The target is a bacterial DUF5615 domain-containing protein.

Target sequence: MKLLFDENISYRVAKKLEPVTECLHVSRSGLKMPAKDAQIWNFAKKNNYIIVTFDEDFEDMSNLYGFPPKVILLRFGNSSTQELVEKLTFKLPEIKQFYDSEVYGLLEMF

Starting antibody Fv, with heavy (HC) and light (LC) chains each numbered sequentially: VH: QVQLVQSGAEVKKPGASVKVSCKASGYTSTRYYMHWVRQAPGQGLEWMGYIDHYDGGTKYNEKFKGKATMTSDTSASTAYMELSSLRSDDTAVYYCARSKRRSRRLPYWGQGTTVTVSS VL: DIVMTQSPSTLSASVGDRVTITCKASQSISDLLAWYQQKPGKAPKLLISDAEDLESGVPSRFSGSGSGTEFTLTISSLQPDDFATYFCQQRKEDPLTFGQGTKLEIK

Co-folded model of the target and the binder:
């Protein structure tokens, strides 16, 4: 299970989560920044990442193209870096269950 | 790449109304907030509020309730802000700025629309 | 409303100088702070989000730091293009509020 954080999420979130789950921030992917959504989608698909994002454009892409890649859409309000790390850490079991699903390609987190 | 193109400068008399437009192009998402920000001559930036382009929901800074009305035309990718009962102290540059929904990061700004209110 | 107070209001400096601009929030905003650059007659440009995250295409001589109520923007070696007005902005809660601005002028 590998998580890819898009550019709207602080790099520090990925850094703080590295000890507990395999993850990458898009700025460290080798893609030219700022990366277009289609480039992020194709990178995640090719490299078996789950996209983690606040950007509902990836929900639209998920509905249109299916999975892979899977998408986790964060529907939290404004969250600091530390709050987001805590929320994602707490929800890791749910994320793992989502990763194992053969039916669902989109997870919304409130 | 996102561009926000605003309508041209306006000169108005006190008591009139003005409607400023902001058209988004170069990015096809309909899921964003359009914010409006005022800058009076020689002054700082004041947030006026936003409209959710997807569902039409609005949030106003209390200072501008009753003065400003924000609307959108989703099919035209265009947001509007109407200022009513103009006074000379409404003279300012009015910017639109775009964020993703529920985000308050403002990476995209229009060029600004100057509204001048004079007798 | 969260009041954002910048210092100094005006800063005179020469090309090559290191400058620091500070921003204070009237209550904790965690790291939910952005920095903008504005040149005369132009819209503000986002430089830094979440206190420290440099936006794409922004030169690496710009950096941000801080958390809670005190934040700084640093330019490590001023270039001619950097003479502008700088604003901080909190995004913790509505209404969004900006600092009053710091005008960076050539000495």
């Amino acid at each position: 299970m590998k998580l890819l954080f898009d550019e709207n999420i602080s790099y520090r979130v990925a850094k703080k989560l590295e000890p507990v789950t395999e993850c990458l921030h898009v700025s460290r992917s080798g893609l030219k920044m700022p990366a277009k959504d289609a480039q992020i989608w194709n990178f995640a698909k090719k490299n078996n990442y789950i996209i983690v994002t606040f950007d509902e454009d990836f929900e639209d892409m998920s509905n249109l193209y299916g999975f892979p890649p899977k998408v986790i859409l964060l529907r939290f309000g404004n969250s600091s870096t530390q709050e987001l790390v805590e929320k994602l850490t707490f929800k890791l079991p749910e994320i793992k269950q989502f990763y194992d699903s053969e039916v669902y390609g989109l997870l919304e987190m409130f | 790449q996102v561009q926000l193109v605003q309508s041209g400068a306006e000169v108005k008399k006190p008591g009139a109304s003005v409607k400023v437009s902001c058209k988004a192009s170069g990015y096809t998402s309909t899921r964003y907030y359009m914010h409006w920000v005022r800058q009076a001559p020689g002054q700082g930036l004041e947030w006026m509020g936003y409209i959710d382009h997807y569902d039409g929901g609005t949030k106003y800074n209390e200072k501008f309730k009753g003065k400003a009305t924000m609307t959108s035309d989703t099919s035209a990718s265009t947001a509007y802000m109407e200022l009513s009962s103009l006074r000379s102290d409404d003279t300012a540059v009015y910017y639109c700025a775009r964020s993703k929904r529920r985000s308050r990061r403002l990476p995209y700004w229009g060029q600004g629309t100057t509204v001048t209110v004079s007798s | 409303d969260i009041v954002m107070t910048q210092s100094p209001s005006t800063l005179s400096a020469s090309v090559g100088d290191r400058v620091t601009i500070t921003c204070k929030a009237s209550q904790s905003i965690s790291d939910l702070l952005a920095w903008y650059q504005q040149k005369p007659g132009k819209a503000p440009k986002l430089l830094i989000s979440d206190a420290e995250d440099l936006e794409s295409g922004v030169p690496s001589r710009f950096s941000g730091s801080g958390s809670g109520t005190e934040f700084t923007l640093t330019i490590s070696s001023l270039q001619p293009d950097d003479f502008a007005t700088y604003f901080c902005q909190q995004r913790k809660e509505d209404p969004l509020t900006f600092g009053q601005g710091t005008k960076l002028e050539i000495k």

None of these binders has been made or assayed; all structures and binding outcomes are computed.

## Round 1: HC Y27R

HC Y27R is a probable wash for predicted binding. The tyrosine in CDR-H1 hydrogen-bonds to target D37 and D57, whereas arginine finds no lasting partner despite its complementary charge. Those bonds therefore seem to contribute little. The starting design remains the baseline.

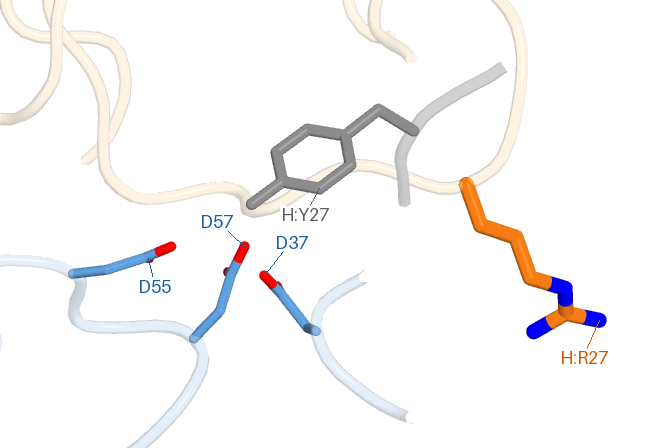
HC Y27R near target D37, D55 and D57, with the old side chain gray, the new one orange and target residues blue. Here and below, any dashes link polar atoms that lie close in one sampled model; only those that persist from model to model count as bonds in the text.

## Round 2: HC S29H+R101K

The computed binding call for HC S29H+R101K is a large loss. In the baseline, HC S29 hydrogen-bonds to target D57, and HC R101 in CDR-H3 forms a salt bridge with target E56. The variant cannot be placed reliably on the target. Histidine's bulk or lysine's shorter reach could be responsible, but their effects are not separated. Both changes are dropped.

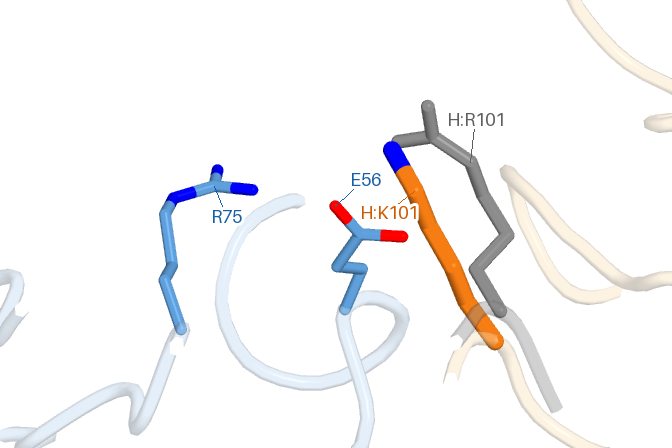
HC R101K near target E56 and R75, with the variant overlaid on the baseline pose.

## Round 3: HC R104Q

Engineered into the baseline, HC R104Q is predicted to tighten binding. The CDR-H3 arginine only grazes target loop residue N78, while glutamine hydrogen-bonds to it. A shorter, neutral amide that both donates and accepts hydrogen bonds plausibly suits the asparagine better. The change is carried forward.

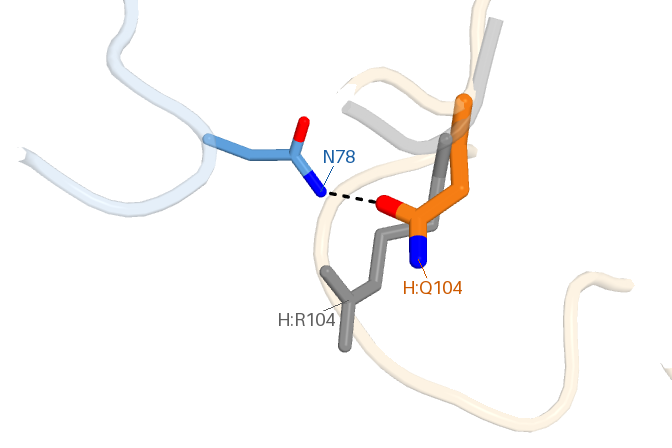
HC R104Q beside target N78.

## Round 4: LC D53E

LC D53E is a probable impairment to modelled binding. Either acid at this CDR-L2 position packs against target S10, hydrogen-bonds to it and pairs with target R12. The variant also gains a hydrogen bond from HC Y27 to target D57, so the contacts do not explain the decline. Aspartate stays.

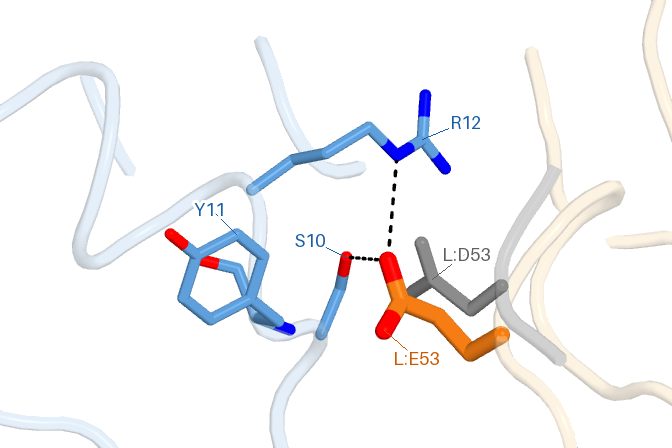
LC D53E with target S10, Y11 and R12.

## Round 5: HC R101L + LC D31N

The predicted binding call for HC R101L + LC D31N is a large loss. HC R101 pairs with target E56, while LC D31 in CDR-L1 pairs with target R12, rests against S80 and hydrogen-bonds to T81. The variant has no dependable binding mode, perhaps because both salt bridges lose a charged partner. Neither change can be blamed alone, and neither is kept.

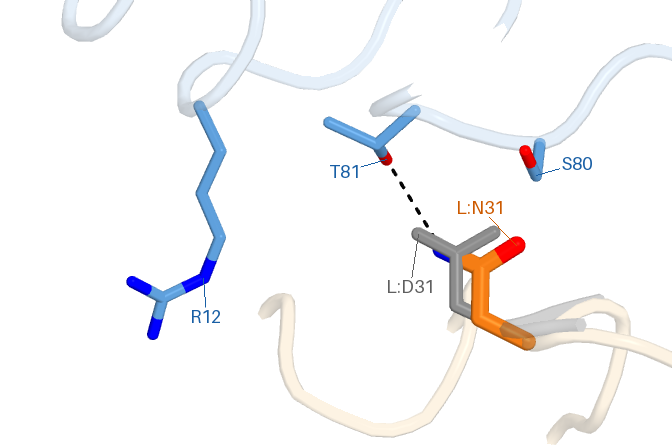
LC D31N with target R12, S80 and T81.

## Round 6: LC L32S

Introduced into the baseline, LC L32S sharply loosens predicted binding. The CDR-L1 leucine lies against target S80, and with serine no convincing complex emerges. The small polar side chain probably cannot fill the space beside this target loop. Leucine is retained.

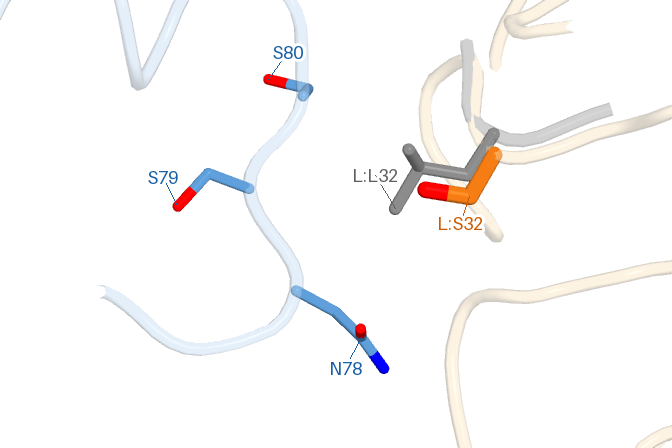
LC L32S beside target N78, S79 and S80.

## Round 7: HC R31Y

HC R31Y is a probable improvement in computed binding. The CDR-H1 arginine packs against target E56 and forms salt bridges with E56 and D60. Tyrosine instead lies across target E56, D57 and D60 and hydrogen-bonds to D60, while LC D31 loses its packing against target S80. Broad coverage of this acidic helix appears to outweigh charge pairing here. The change joins the baseline.

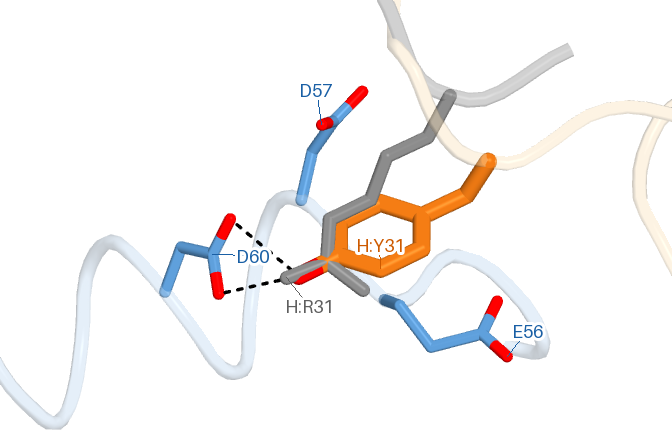
HC R31Y with target E56, D57 and D60.

## Round 8: HC Y31F

The modelled binding call for HC Y31F is a loss. Phenylalanine covers the same helical residues but lacks the hydroxyl that bonds to target D60. A new salt bridge between HC K100 and target D57 does not compensate, suggesting that the hydroxyl is part of tyrosine's advantage. Tyrosine stays.

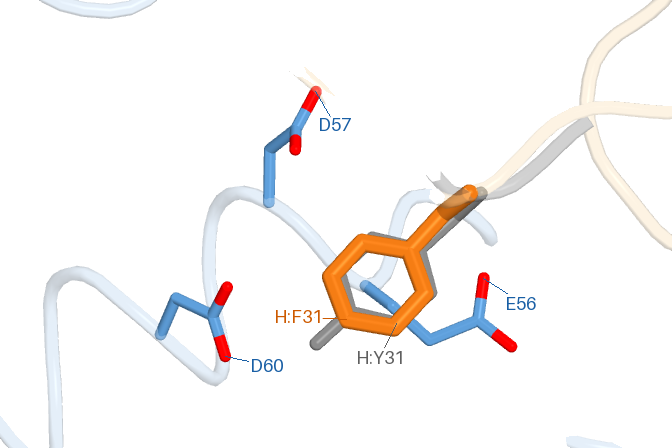
HC Y31F with target E56, D57 and D60.

## Round 9: LC D31I+S56N

Built into the baseline, LC D31I+S56N is expected to weaken binding greatly. LC D31 engages target R12 and both the backbone and side chain of target T81, whereas LC S56 merely brushes target M33 and P34. The variant's placement is uncertain. Isoleucine, unable to replace those polar bonds, is the likelier cause, though it is not tried alone. The pair is discarded.

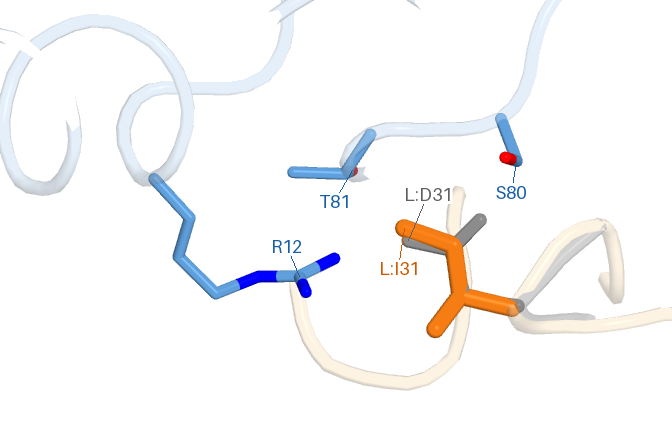
LC D31I near target R12, S80 and T81, with the variant overlaid on the baseline pose.

## Round 10: HC R105Y

HC R105Y is a probable impairment to predicted binding, and a large one. The CDR-H3 arginine hydrogen-bonds to target N8, but tyrosine holds no consistent contact. Elsewhere, HC Y27 gains a hydrogen bond to target D37 and HC R102 settles against target F54. Losing the N8 bond or the positive charge apparently costs more than these provide. The baseline stands.

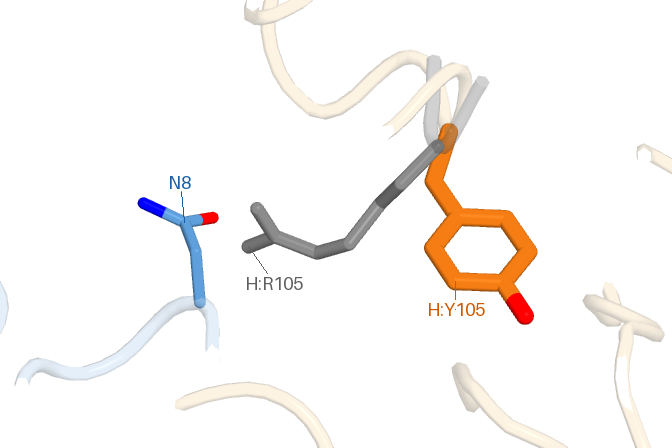
HC R105Y beside target N8.

## Round 11: HC T30K+Y33E

The computed binding call for HC T30K+Y33E is a gain. Neither original CDR-H1 residue has a persistent target contact. HC K30 now lightly touches target D57 and D60, while HC E33 remains unengaged. Lysine may add attraction to the acidic helix, but the contacts explain little and neither change is isolated. Both are carried forward.

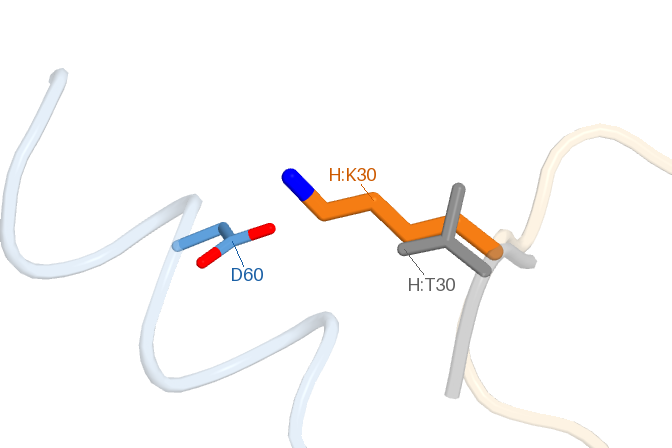
HC T30K near target D60.

## Round 12: LC S30N

Added to the baseline, LC S30N roughly preserves predicted binding. The CDR-L1 serine skims target S80, and the larger asparagine packs against it. The closer contact seems to bring no net benefit, so serine remains.

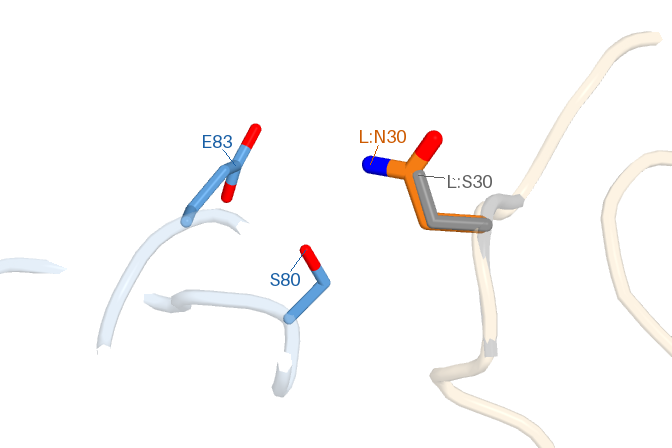
LC S30N near target S80 and E83.

## Round 13: HC K100Y

HC K100Y is a probable impairment to modelled binding. Both side chains pack against target N8 and D55 from CDR-H3, but only lysine forms a salt bridge with D55. The charge appears to matter, since the retained packing and an added hydrogen bond from HC Y27 to target D57 do not offset its removal. Lysine stays.

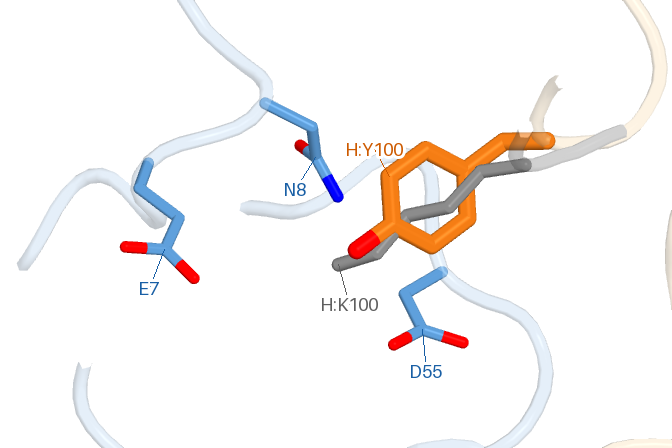
HC K100Y with target E7, N8 and D55.

## Round 14: LC L32E

The predicted binding call for LC L32E is a loss. Glutamate keeps leucine's packing against target S80 and adds a hydrogen bond to target N78, while LC K92 gains a salt bridge with target E83. However, the new carboxylate also sits close to E83. Repulsion and the cost of shielding a charge from water may outweigh the added bonds. The change is dropped.

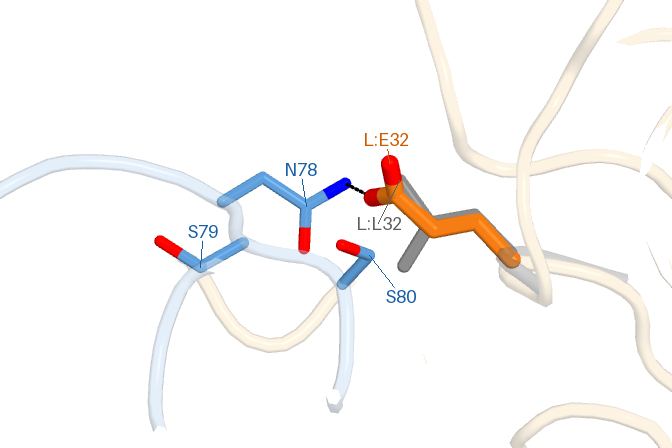
LC L32E beside target N78, S79 and S80.

## Round 15: LC D31W

Engineered into the baseline, LC D31W is predicted to loosen binding severely, and no reliable bound arrangement is found. Tryptophan cannot reproduce aspartate's salt bridge to target R12 or accept its hydrogen bonds from target T81, and its bulk may crowd the site. Aspartate is retained.

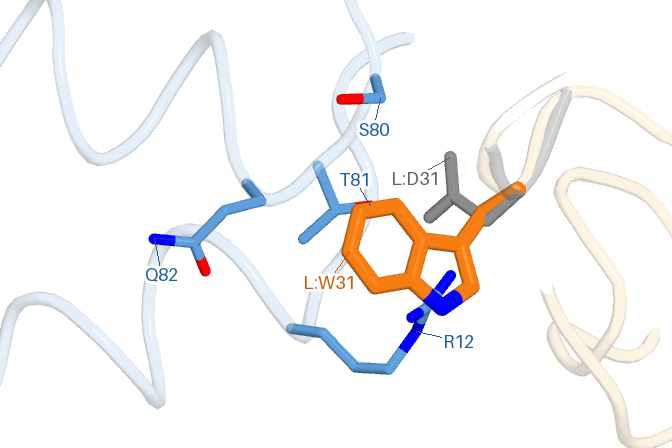
LC D31W near target R12, S80, T81 and Q82, with the variant overlaid on the baseline pose.

## Final design

The best design carries HC T30K+R31Y+Y33E+R104Q with an unchanged LC. Its predicted binding is far better than that of the starting design, and its interface is modelled with moderate confidence.

Final sequence: VH: QVQLVQSGAEVKKPGASVKVSCKASGYTSKYYEMHWVRQAPGQGLEWMGYIDHYDGGTKYNEKFKGKATMTSDTSASTAYMELSSLRSDDTAVYYCARSKRRSQRLPYWGQGTTVTVSS VL: DIVMTQSPSTLSASVGDRVTITCKASQSISDLLAWYQQKPGKAPKLLISDAEDLESGVPSRFSGSGSGTEFTLTISSLQPDDFATYFCQQRKEDPLTFGQGTKLEIK

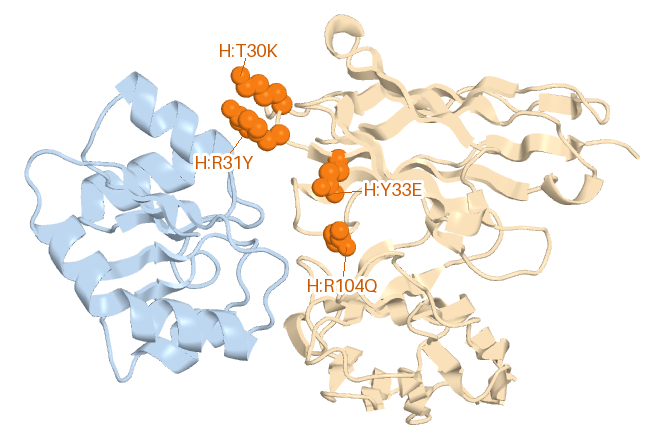
The final complex, with the target pale blue, the binder pale orange and side chains that differ from the start as orange spheres.

## What the predictions favor

Along the target's acidic stretch from D55 to D60, the predictions favor a hydroxyl-bearing ring supported by positive charges. HC Y31 covers the helix and bonds to target D60, while HC K100 and HC R101 pair with target D55 and E56, respectively. HC T30K+Y33E is supported only as a pair. Positive charge is not automatically useful: arginine adds nothing at HC 27 and trails tyrosine at HC 31.

Around target S10, R12 and T81, the predictions favor short acidic side chains at LC 31 and LC 53. The target's N78–S80 loop suits a neutral amide at HC 104 and a hydrophobic leucine at LC 32, and arginine is preferred at HC 105 near target N8.

Changes to avoid are tyrosine at HC 100 or HC 105, phenylalanine at HC 31, a longer acid at LC 53, and serine or glutamate at LC 32. Every variant that replaces LC D31 or HC R101 also fares far worse, although HC R101 is changed only alongside another residue.